The target is the enamine deaminase RidA from Micrococcales, and the binder is a nanobody.

Target sequence: MTTQRKTTTHINPPELHASPLFSWAVRVPAGFDTIHLGGHDGVGPDGAVVGPGMAEQTRQALANLRTTVEAAGAQVTDIVAWRILYVDGADLQEGVAAFGEFWPREAAPPAITVVKVLDVGPPGALVEIEAVAAVAP

Starting nanobody: EVQLVESGGGLVQPGGSLRLSCAASGFSFDWYSMSWVRQAPGKGLEWVSYISYDGSTTNYADSVKGRFTISRDNSKNTLYLQMNSLRAEDTASYYCARGGLLSGTKDVWGQGTLVTVSS

Structure prediction before any mutation:
């Protein structure tokens, strides 16, 4: 009996604009474990934001997300979708740059939603990141 | 200090050829889709061509298909437009523009280079 390892499929129609930061869709085959990663902000161990700037907060939020992903037994590259909430007035381009540094260039990127909001949870927070990971059996 | 600087424009006879260049600096060029957009005297902006961040996908306006070729050299941070079989209707200022990473909306523009096609 021959079996093949199931893998996710990243779908990027050539009719649509291309970006190294996201895929238009990700198909996850049956049997994968799904991990729902809650909102992560740019907070330090005391729960306070690490500074006033979008770049430093986004880097910290991504570091916190990595910590949670690894605690869940997964890798960052298992993320198949994420949602980025950013506060009105925050510098989106600094946030985008931090994501570009975070995601391995060789790995196909997840699906993404980016939404501007009036506020997120912690006082002074500019960004919140939630995600879904899918882990092969 | 994100910059796009076009060059290579000039006066050319109908049927002639020109190659435009757009030098990019101050950002990671190979992350961004790029476009050429032109503006004829007294007219609005007309999209001309698009190329994806890695060069794998190109698209053209119907008015230039078969005559213009967009390309990029990511090692030199440079975008190109090869224009062949030029017509009087191609007379315009030509701008390069950077597409945003999320939507592709053009968020950085050069100053333009003038192409005049005239006998």
């Amino acid at each position: 009996m021959t079996t093949q390892r199931k893998t996710t499929t990243h779908i990027n129609p050539p009719e649509l604009h291309a970006s190294p930061l996201f895929s238009w869709a990700v198909r996850v085959p049956a049997g994968f474990d799904t991990i729902h990663l809650g909102g992560h902000d740019g907070v330090g161990p005391d729960g306070a934001v690490v500074g006033p700037g979008m770049a430093e907060q986004t880097r910290q939020a991504l570091a916190n997300l990595r910590t949670t992903v690894e605690a869940a037994g997964a890798q960052v590259t298992d993320i198949v979708a994420w949602r980025i909430l950013y506060v009105d007035g925050a510098d989106l381009q600094e946030g985008v740059a931090a994501f570009g540094e975070f995601w391995p260039r060789e790995a196909a990127p997840p699906a993404i939603t980016v939404v501007k909001v009036l506020d997120v949870g912690p006082p002074g927070a500019l960004v919140e990141i939630e995600a879904v990971a899918a882990v092969a059996p | 200090e994100v910059q796009l600087v076009e060059s290579g424009g000039g006066l050319v006879q109908p049927g002639g050829s020109l190659r435009l260049s757009c030098a990019a600096s101050g950002f990671s060029f190979d992350w961004y889709s790029m476009s050429w957009v032109r503006q004829a005297p007294g007219k609005g902006l007309e999209w001309v061509s698009y190329i994806s961040y890695d060069g794998s996908t190109t698209n053209y306006a119907d008015s230039v298909k078969g005559r213009f070729t967009i390309s990029r050299d990511n090692s030199k941070n440079t975008l190109y437009l090869q224009m062949n079989s030029l017509r009087a209707e191609d007379t315009a200022s030509y701008y390069c523009a950077r597409g945003g990473l999320l939507s592709g909306t053009k968020d950085v523009w050069g100053q333009g280079t003038l192409v005049t096609v005239s006998s």

The site combines a target loop running from Pro14 to Phe22 with helical residues Gln93, Val96 and Gly100, loop residue Arg105, and strand residues Ile112 and Val114. Numbering is sequential along each chain and follows no antibody scheme.

All structures and binding effects here are computed, and none is a laboratory measurement. Each variant mutates the baseline, the best nanobody so far, and is compared with it.

## Variant 1: Ser103Trp

Ser103, in the binder's CDR3 loop, only grazes target His17. Replacing it with tryptophan leaves predicted binding about the same. The new ring packs against target Leu92 and Val114, and binder Leu102 gains contact with target Leu21. Why this extra nonpolar contact brings no benefit is unclear, and the baseline stands.

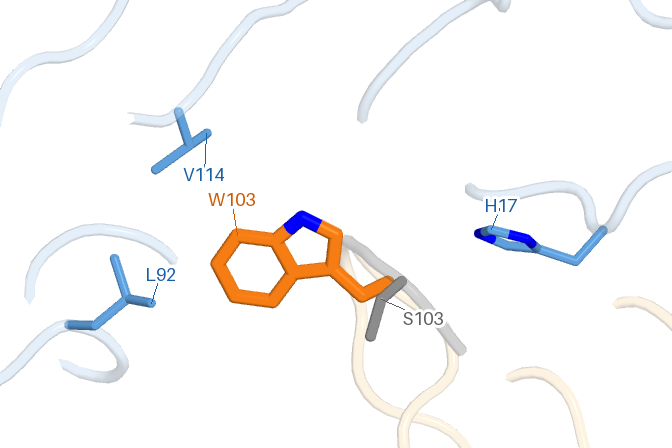
Ser103Trp near target His17, Leu92 and Val114, with the old side chain gray, the new one orange and target residues blue. Dashes in these pictures mark polar contacts in a single prediction; only those that persist from model to model count as bonds in the text.

## Variant 2: Tyr53Met and Asp107Glu

Binder Tyr53, in CDR2, lies against target Ala18, Ser19 and Pro20, while Asp107, in CDR3, brushes target Gln93. The pair of mutations is predicted to diminish binding sharply and is discarded. No reliable docking arrangement emerges. Flexible methionine may cover the loop less well than a flat ring, but the glutamate could also be responsible.

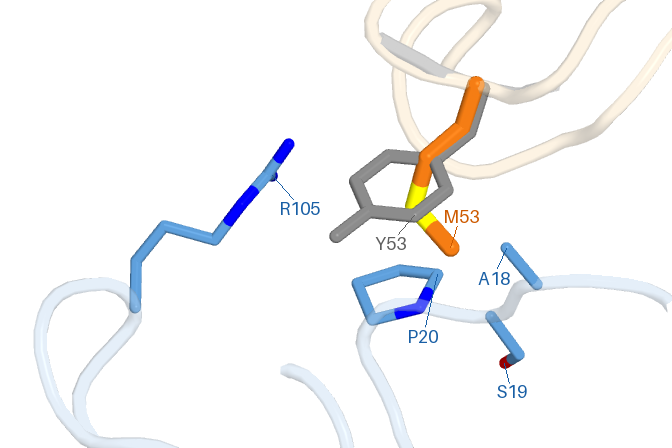
Tyr53Met overlaid on the baseline pose, with target Ala18, Ser19, Pro20 and Arg105.

## Variant 3: Asp107Phe

Here binder Asp107, with its slight contact to target Gln93, changes alone. Phenylalanine is predicted to diminish binding greatly, leaving the pose uncertain, so aspartate stays. So small a contact does not explain the loss. The short acidic side chain may help shape CDR3.

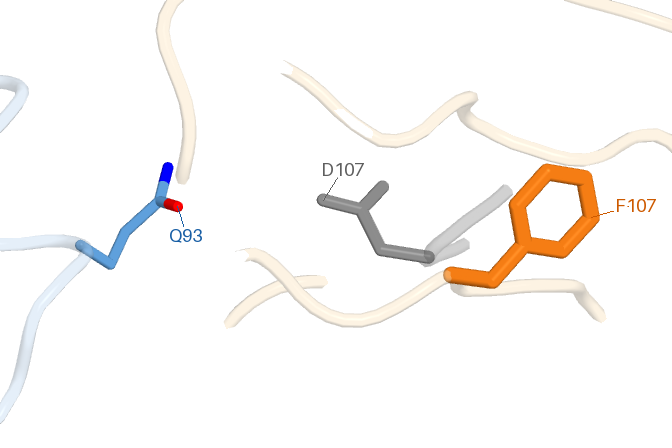
Asp107Phe beside target Gln93.

## Variant 4: Gly100Arg

The binder's Gly100, in CDR3, sits at the fringe of target His17. With arginine, predicted binding is essentially unchanged, as is the baseline. The contact remains marginal, suggesting that the long, charged side chain finds room but no partner.

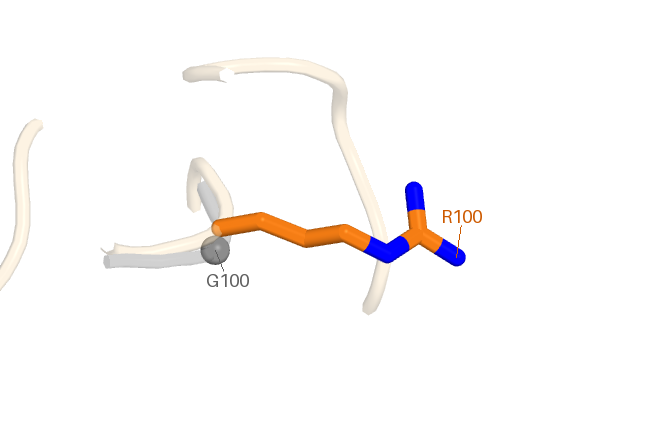
Gly100Arg, with no target residue close enough to draw.

## Variant 5: Tyr32Leu and Ser52Met

Binder Tyr32, in CDR1, has no consistent target contact, and Ser52, in CDR2, skims target Ala18. Together the mutations are predicted to diminish binding severely, and both are dropped. The complex cannot be modelled with confidence. Methionine might crowd the target loop, or losing tyrosine might unsettle the binder's own loops.

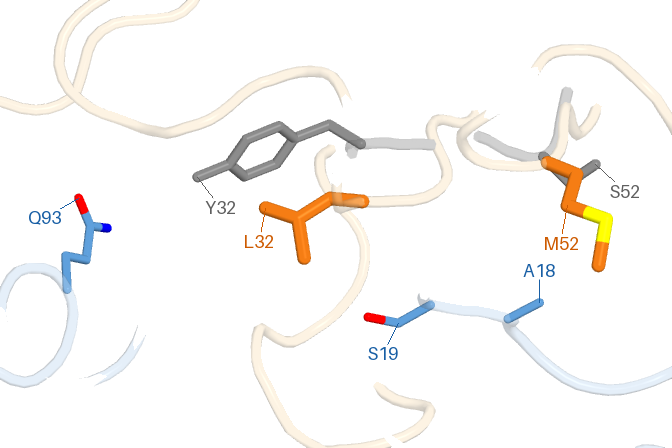
Tyr32Leu and Ser52Met, with target Ala18, Ser19 and Gln93.

## Variant 6: Trp31Lys

Trp31, in the binder's CDR1, rests against the target's helical Gly100. Lysine is predicted to diminish binding steeply, with no dependable pose, and tryptophan is kept. Glycine has no side chain, so it leaves a flat patch of helix that a broad ring probably covers better than a thin, charged chain.

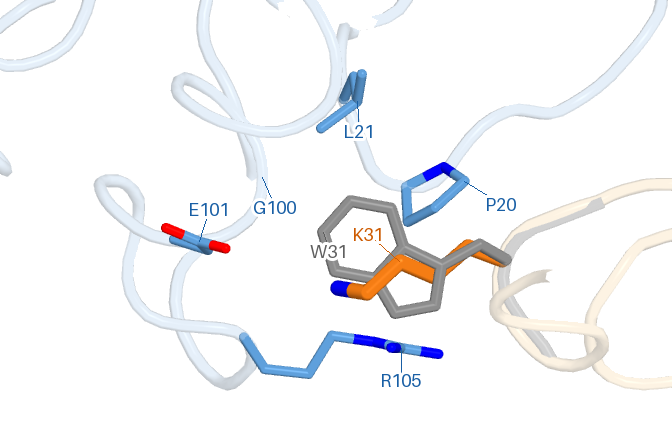
Trp31Lys overlaid on the baseline pose, with target Pro20, Leu21, Gly100, Glu101 and Arg105.

## Variant 7: Trp31Gln

The same binder tryptophan over target Gly100 now becomes neutral glutamine. This too is predicted to diminish binding greatly, and the baseline holds. The pose is again uncertain. Since charged and neutral replacements both fare poorly, the lost aromatic surface is a likelier cause than lysine's charge.

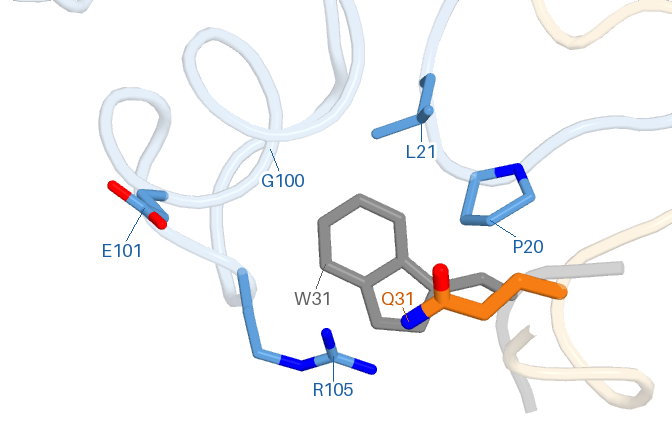
Trp31Gln, with target Pro20, Leu21, Gly100, Glu101 and Arg105.

## Variant 8: Leu101Tyr and Asp107Glu

Binder Leu101, in CDR3, packs against target Pro20, Leu21 and Val96, and its backbone hydrogen-bonds to target Ser19. Asp107 lightly touches target Gln93. The combination is predicted to diminish binding and is set aside, with no convincing pose. Tyrosine may be too long and polar for this nonpolar niche, though the glutamate's share is unknown.

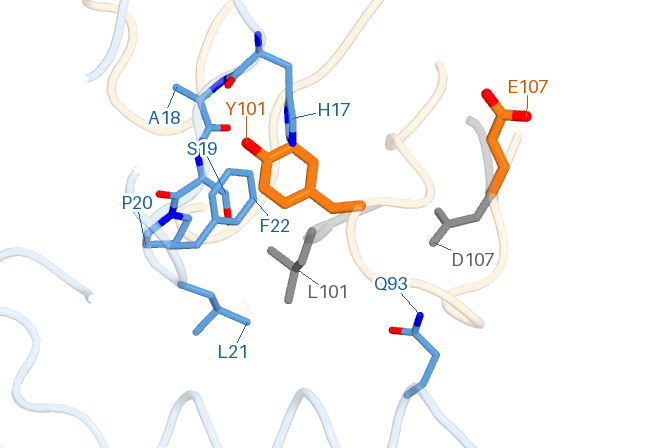
Leu101Tyr and Asp107Glu overlaid on the baseline pose, with target His17 through Phe22 and Gln93.

## Variant 9: Tyr50Pro and Leu102Ala

Binder Tyr50, in CDR2, hydrogen-bonds to the backbone of target Ala18. Leu102, in CDR3, contacts target Leu92, Val96 and Val114, and its backbone bonds to target His17. This variant is predicted to diminish binding drastically and is rejected. Its placement is unreliable. Proline removes a hydroxyl and may distort the strand, while alanine removes nonpolar bulk, so either could be the cause.

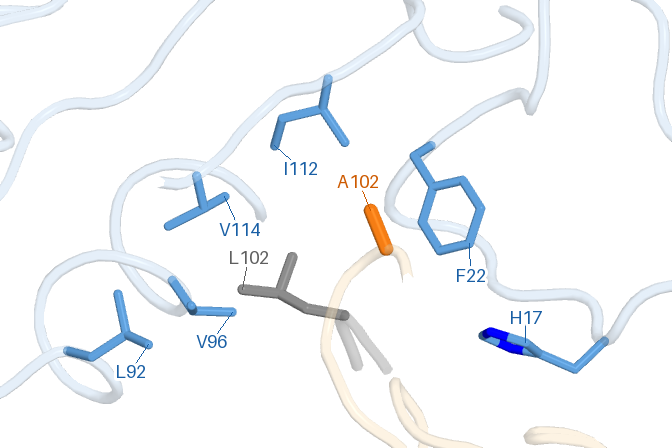
Leu102Ala, with target His17, Phe22, Leu92, Val96, Ile112 and Val114.

## Variant 10: Leu102Val

Binder Leu102 now changes alone, at its contact with target Leu92, Val96 and Val114. Valine is predicted to diminish binding, so leucine remains. No trustworthy pose is found. Valine is also nonpolar but is one carbon shorter, which suggests that this position needs reach as well as hydrophobicity.

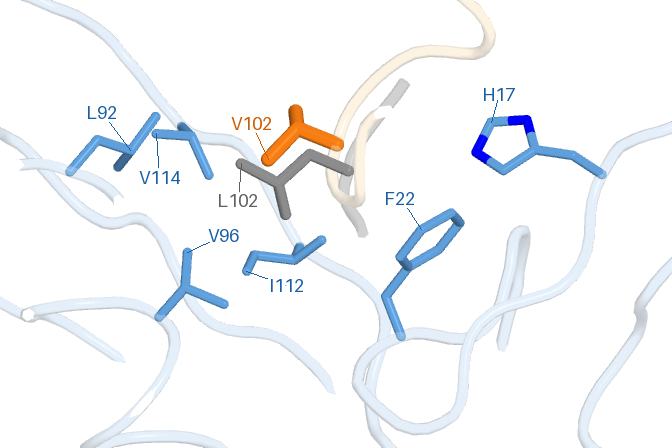
Leu102Val, with target His17, Phe22, Leu92, Val96, Ile112 and Val114.

## Variant 11: Gly99Asn

Gly99, early in the binder's CDR3, makes no steady contact with the target. Asparagine is predicted to boost binding, and this variant becomes the baseline. Asn99 itself only grazes target His17, but binder Ser33 gains a hydrogen bond to that histidine, and binder Asn59 gains one to the backbone of target Pro14. The effect is probably indirect: replacing flexible glycine may settle CDR3 and seat the neighboring residues better.

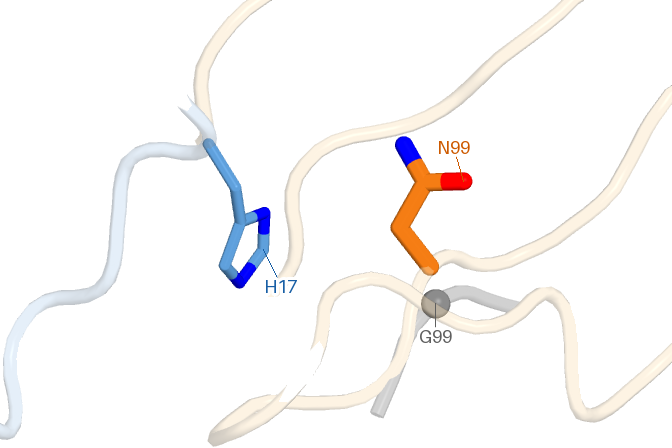
Gly99Asn beside target His17.

## Variant 12: Thr105Ala

Binder Thr105, in CDR3, has no lasting target contact. Alanine makes no appreciable difference to predicted binding and is not carried forward. It also stays clear of the target, so this side chain appears to contribute little.

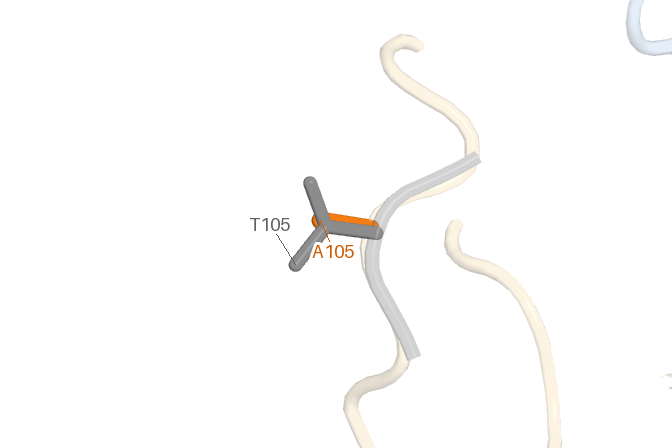
Thr105Ala, with no target residue near enough to show.

## Variant 13: Gly100Ala and Leu101Ile

In the current baseline, the backbones of binder Gly100 and Leu101 both hydrogen-bond to target His17. Leu101 also bonds to target Ser19 and packs against Pro20 and Leu21. The two mutations are predicted to boost binding, and both enter the baseline.

The backbone bonds persist, Ile101 adds contact with target Val96, and binder Tyr50 gains a hydrogen bond to target His17. Binder Leu102 loses contact with target Val114. Alanine may stiffen the loop, or isoleucine may fit more snugly; their effects cannot be separated.

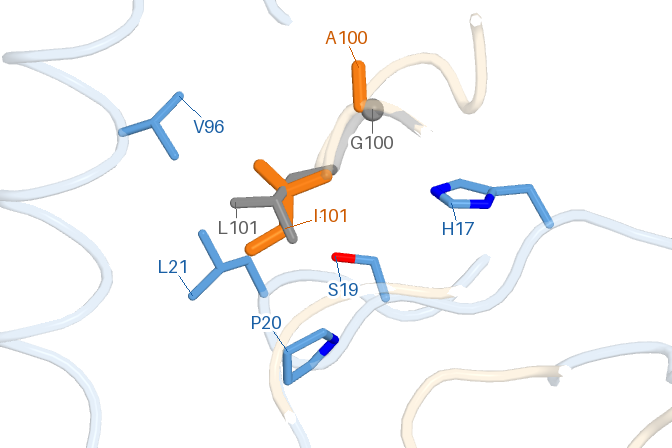
Gly100Ala and Leu101Ile, with target His17, Ser19, Pro20, Leu21 and Val96.

## Variant 14: Ile101Leu and Lys106Leu

Binder Ile101 bonds through its backbone to target His17 and Ser19 and packs against Pro20, Leu21 and Val96. Lys106, also in CDR3, has no steady target partner. This pair is predicted to boost binding further, giving a new baseline.

Leu101 keeps all of isoleucine's contacts, and Leu106 stays off the target. Binder Leu102 gains contact with target Leu21, while binder Asp30 loses its salt bridge to target Arg105. These shifts do not clearly explain the gain, and neither mutation can be credited alone.

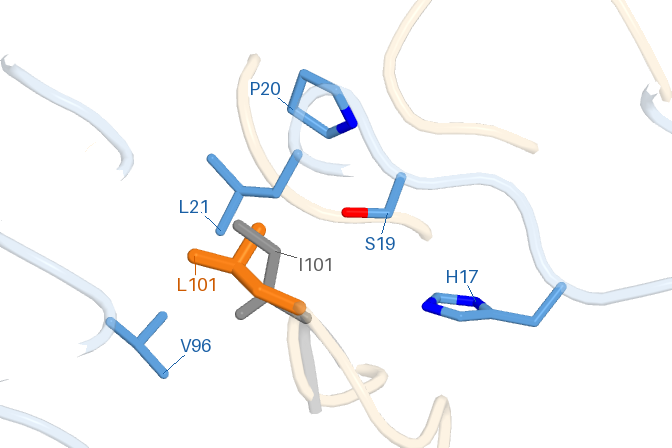
Ile101Leu, with target His17, Ser19, Pro20, Leu21 and Val96.

## Variant 15: Gly104Leu and Asp107Pro

In the binder's CDR3, Gly104 lightly touches target His17, and Asp107 brushes target Gln93. A large loss follows: the pair is predicted to diminish binding heavily and is not kept. The pose is unresolved. Both mutations restrict the backbone and could reshape the loop, and leucine may also lack room.

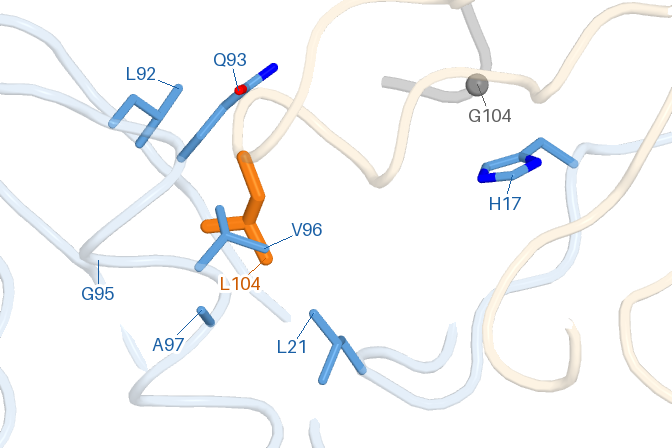
Gly104Leu overlaid on the baseline pose, with target His17, Leu21, Leu92, Gln93 and Val96.

## Variant 16: Tyr53Lys and Ala100Leu

Binder Tyr53 covers target Ala18, Ser19 and Pro20, and the backbone of binder Ala100 bonds to target His17. These mutations are predicted to diminish binding strongly, so the baseline stands. No credible pose remains. Position 100 tolerated bulky arginine in the starting design, which points tentatively to the lost tyrosine ring, although leucine may fit the present loop poorly.

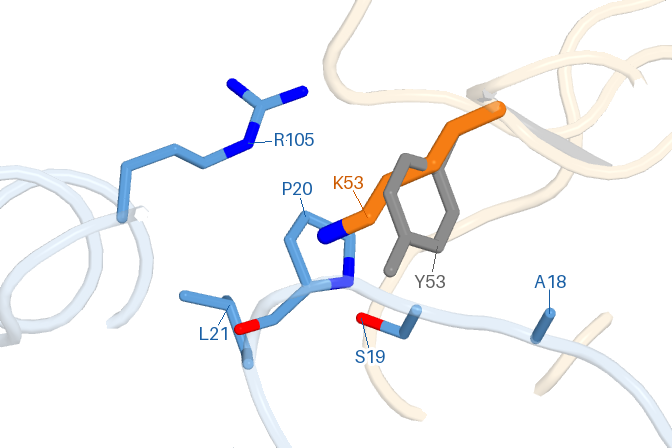
Tyr53Lys overlaid on the baseline pose, with target Ala18, Ser19, Pro20, Leu21 and Arg105.

## Variant 17: Tyr50Gln

Binder Tyr50 now packs against target His17 and hydrogen-bonds both to it and to the Ala18 backbone. Glutamine is predicted to diminish binding, and tyrosine is retained. Gln50 makes no steady target contact. Although it can form hydrogen bonds, it probably lacks the reach and rigid face that let tyrosine engage both residues.

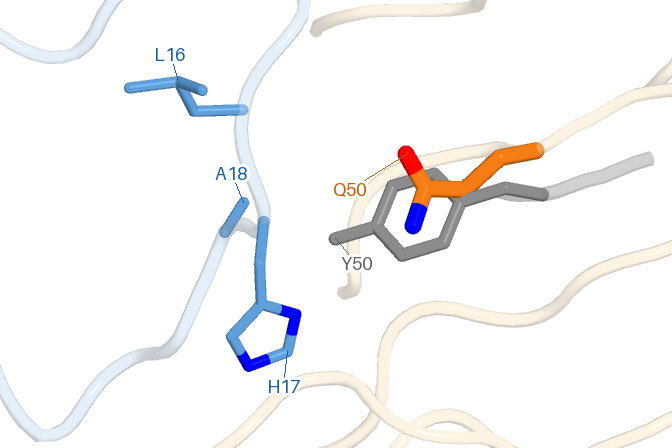
Tyr50Gln, with target Leu16, His17 and Ala18.

## What the target favors

The best design is variant 14, which differs from the start by Gly99Asn, Gly100Ala and Lys106Leu. Its predicted binding is far better, though its modelled interface is only moderately certain.

Final nanobody: EVQLVESGGGLVQPGGSLRLSCAASGFSFDWYSMSWVRQAPGKGLEWVSYISYDGSTTNYADSVKGRFTISRDNSKNTLYLQMNSLRAEDTASYYCARNALLSGTLDVWGQGTLVTVSS

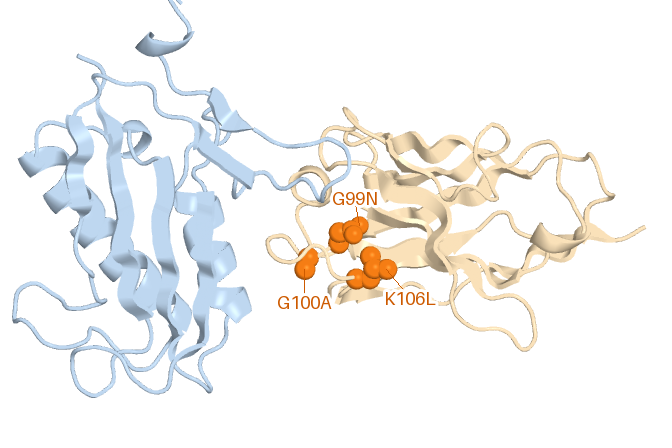
The whole final complex, with the target pale blue, the binder pale orange and side chains that differ from the start as orange spheres.

The predictions favor a binder that holds the target's Pro14 to Leu21 loop with hydrogen bonds. Binder Tyr50 and the backbones of Ala100 and Leu101 engage target His17, with Leu101 also bonding to Ser19. Binder Ser33 and Tyr50 bond to the target backbone at Ala18, and Asn59 does so at Pro14.

Around these bonds, the models favor aromatic and aliphatic packing. Binder Trp31 covers target Pro20, Leu21, Gly100 and Arg105, while Tyr53 lies along the target loop, though its importance rests on paired mutations. Leucine or isoleucine at binder position 101 and leucine at 102 suit the nonpolar surface of target Leu21 and Val96. Asparagine is preferred to glycine at binder position 99, apparently for indirect reasons.

The predictions argue against trading the rings at binder positions 31, 50 and 53 for flexible side chains, or shortening Leu102. Binder Asp107 is also best left in place despite its slight contact, since every variant that replaces it is predicted to diminish binding.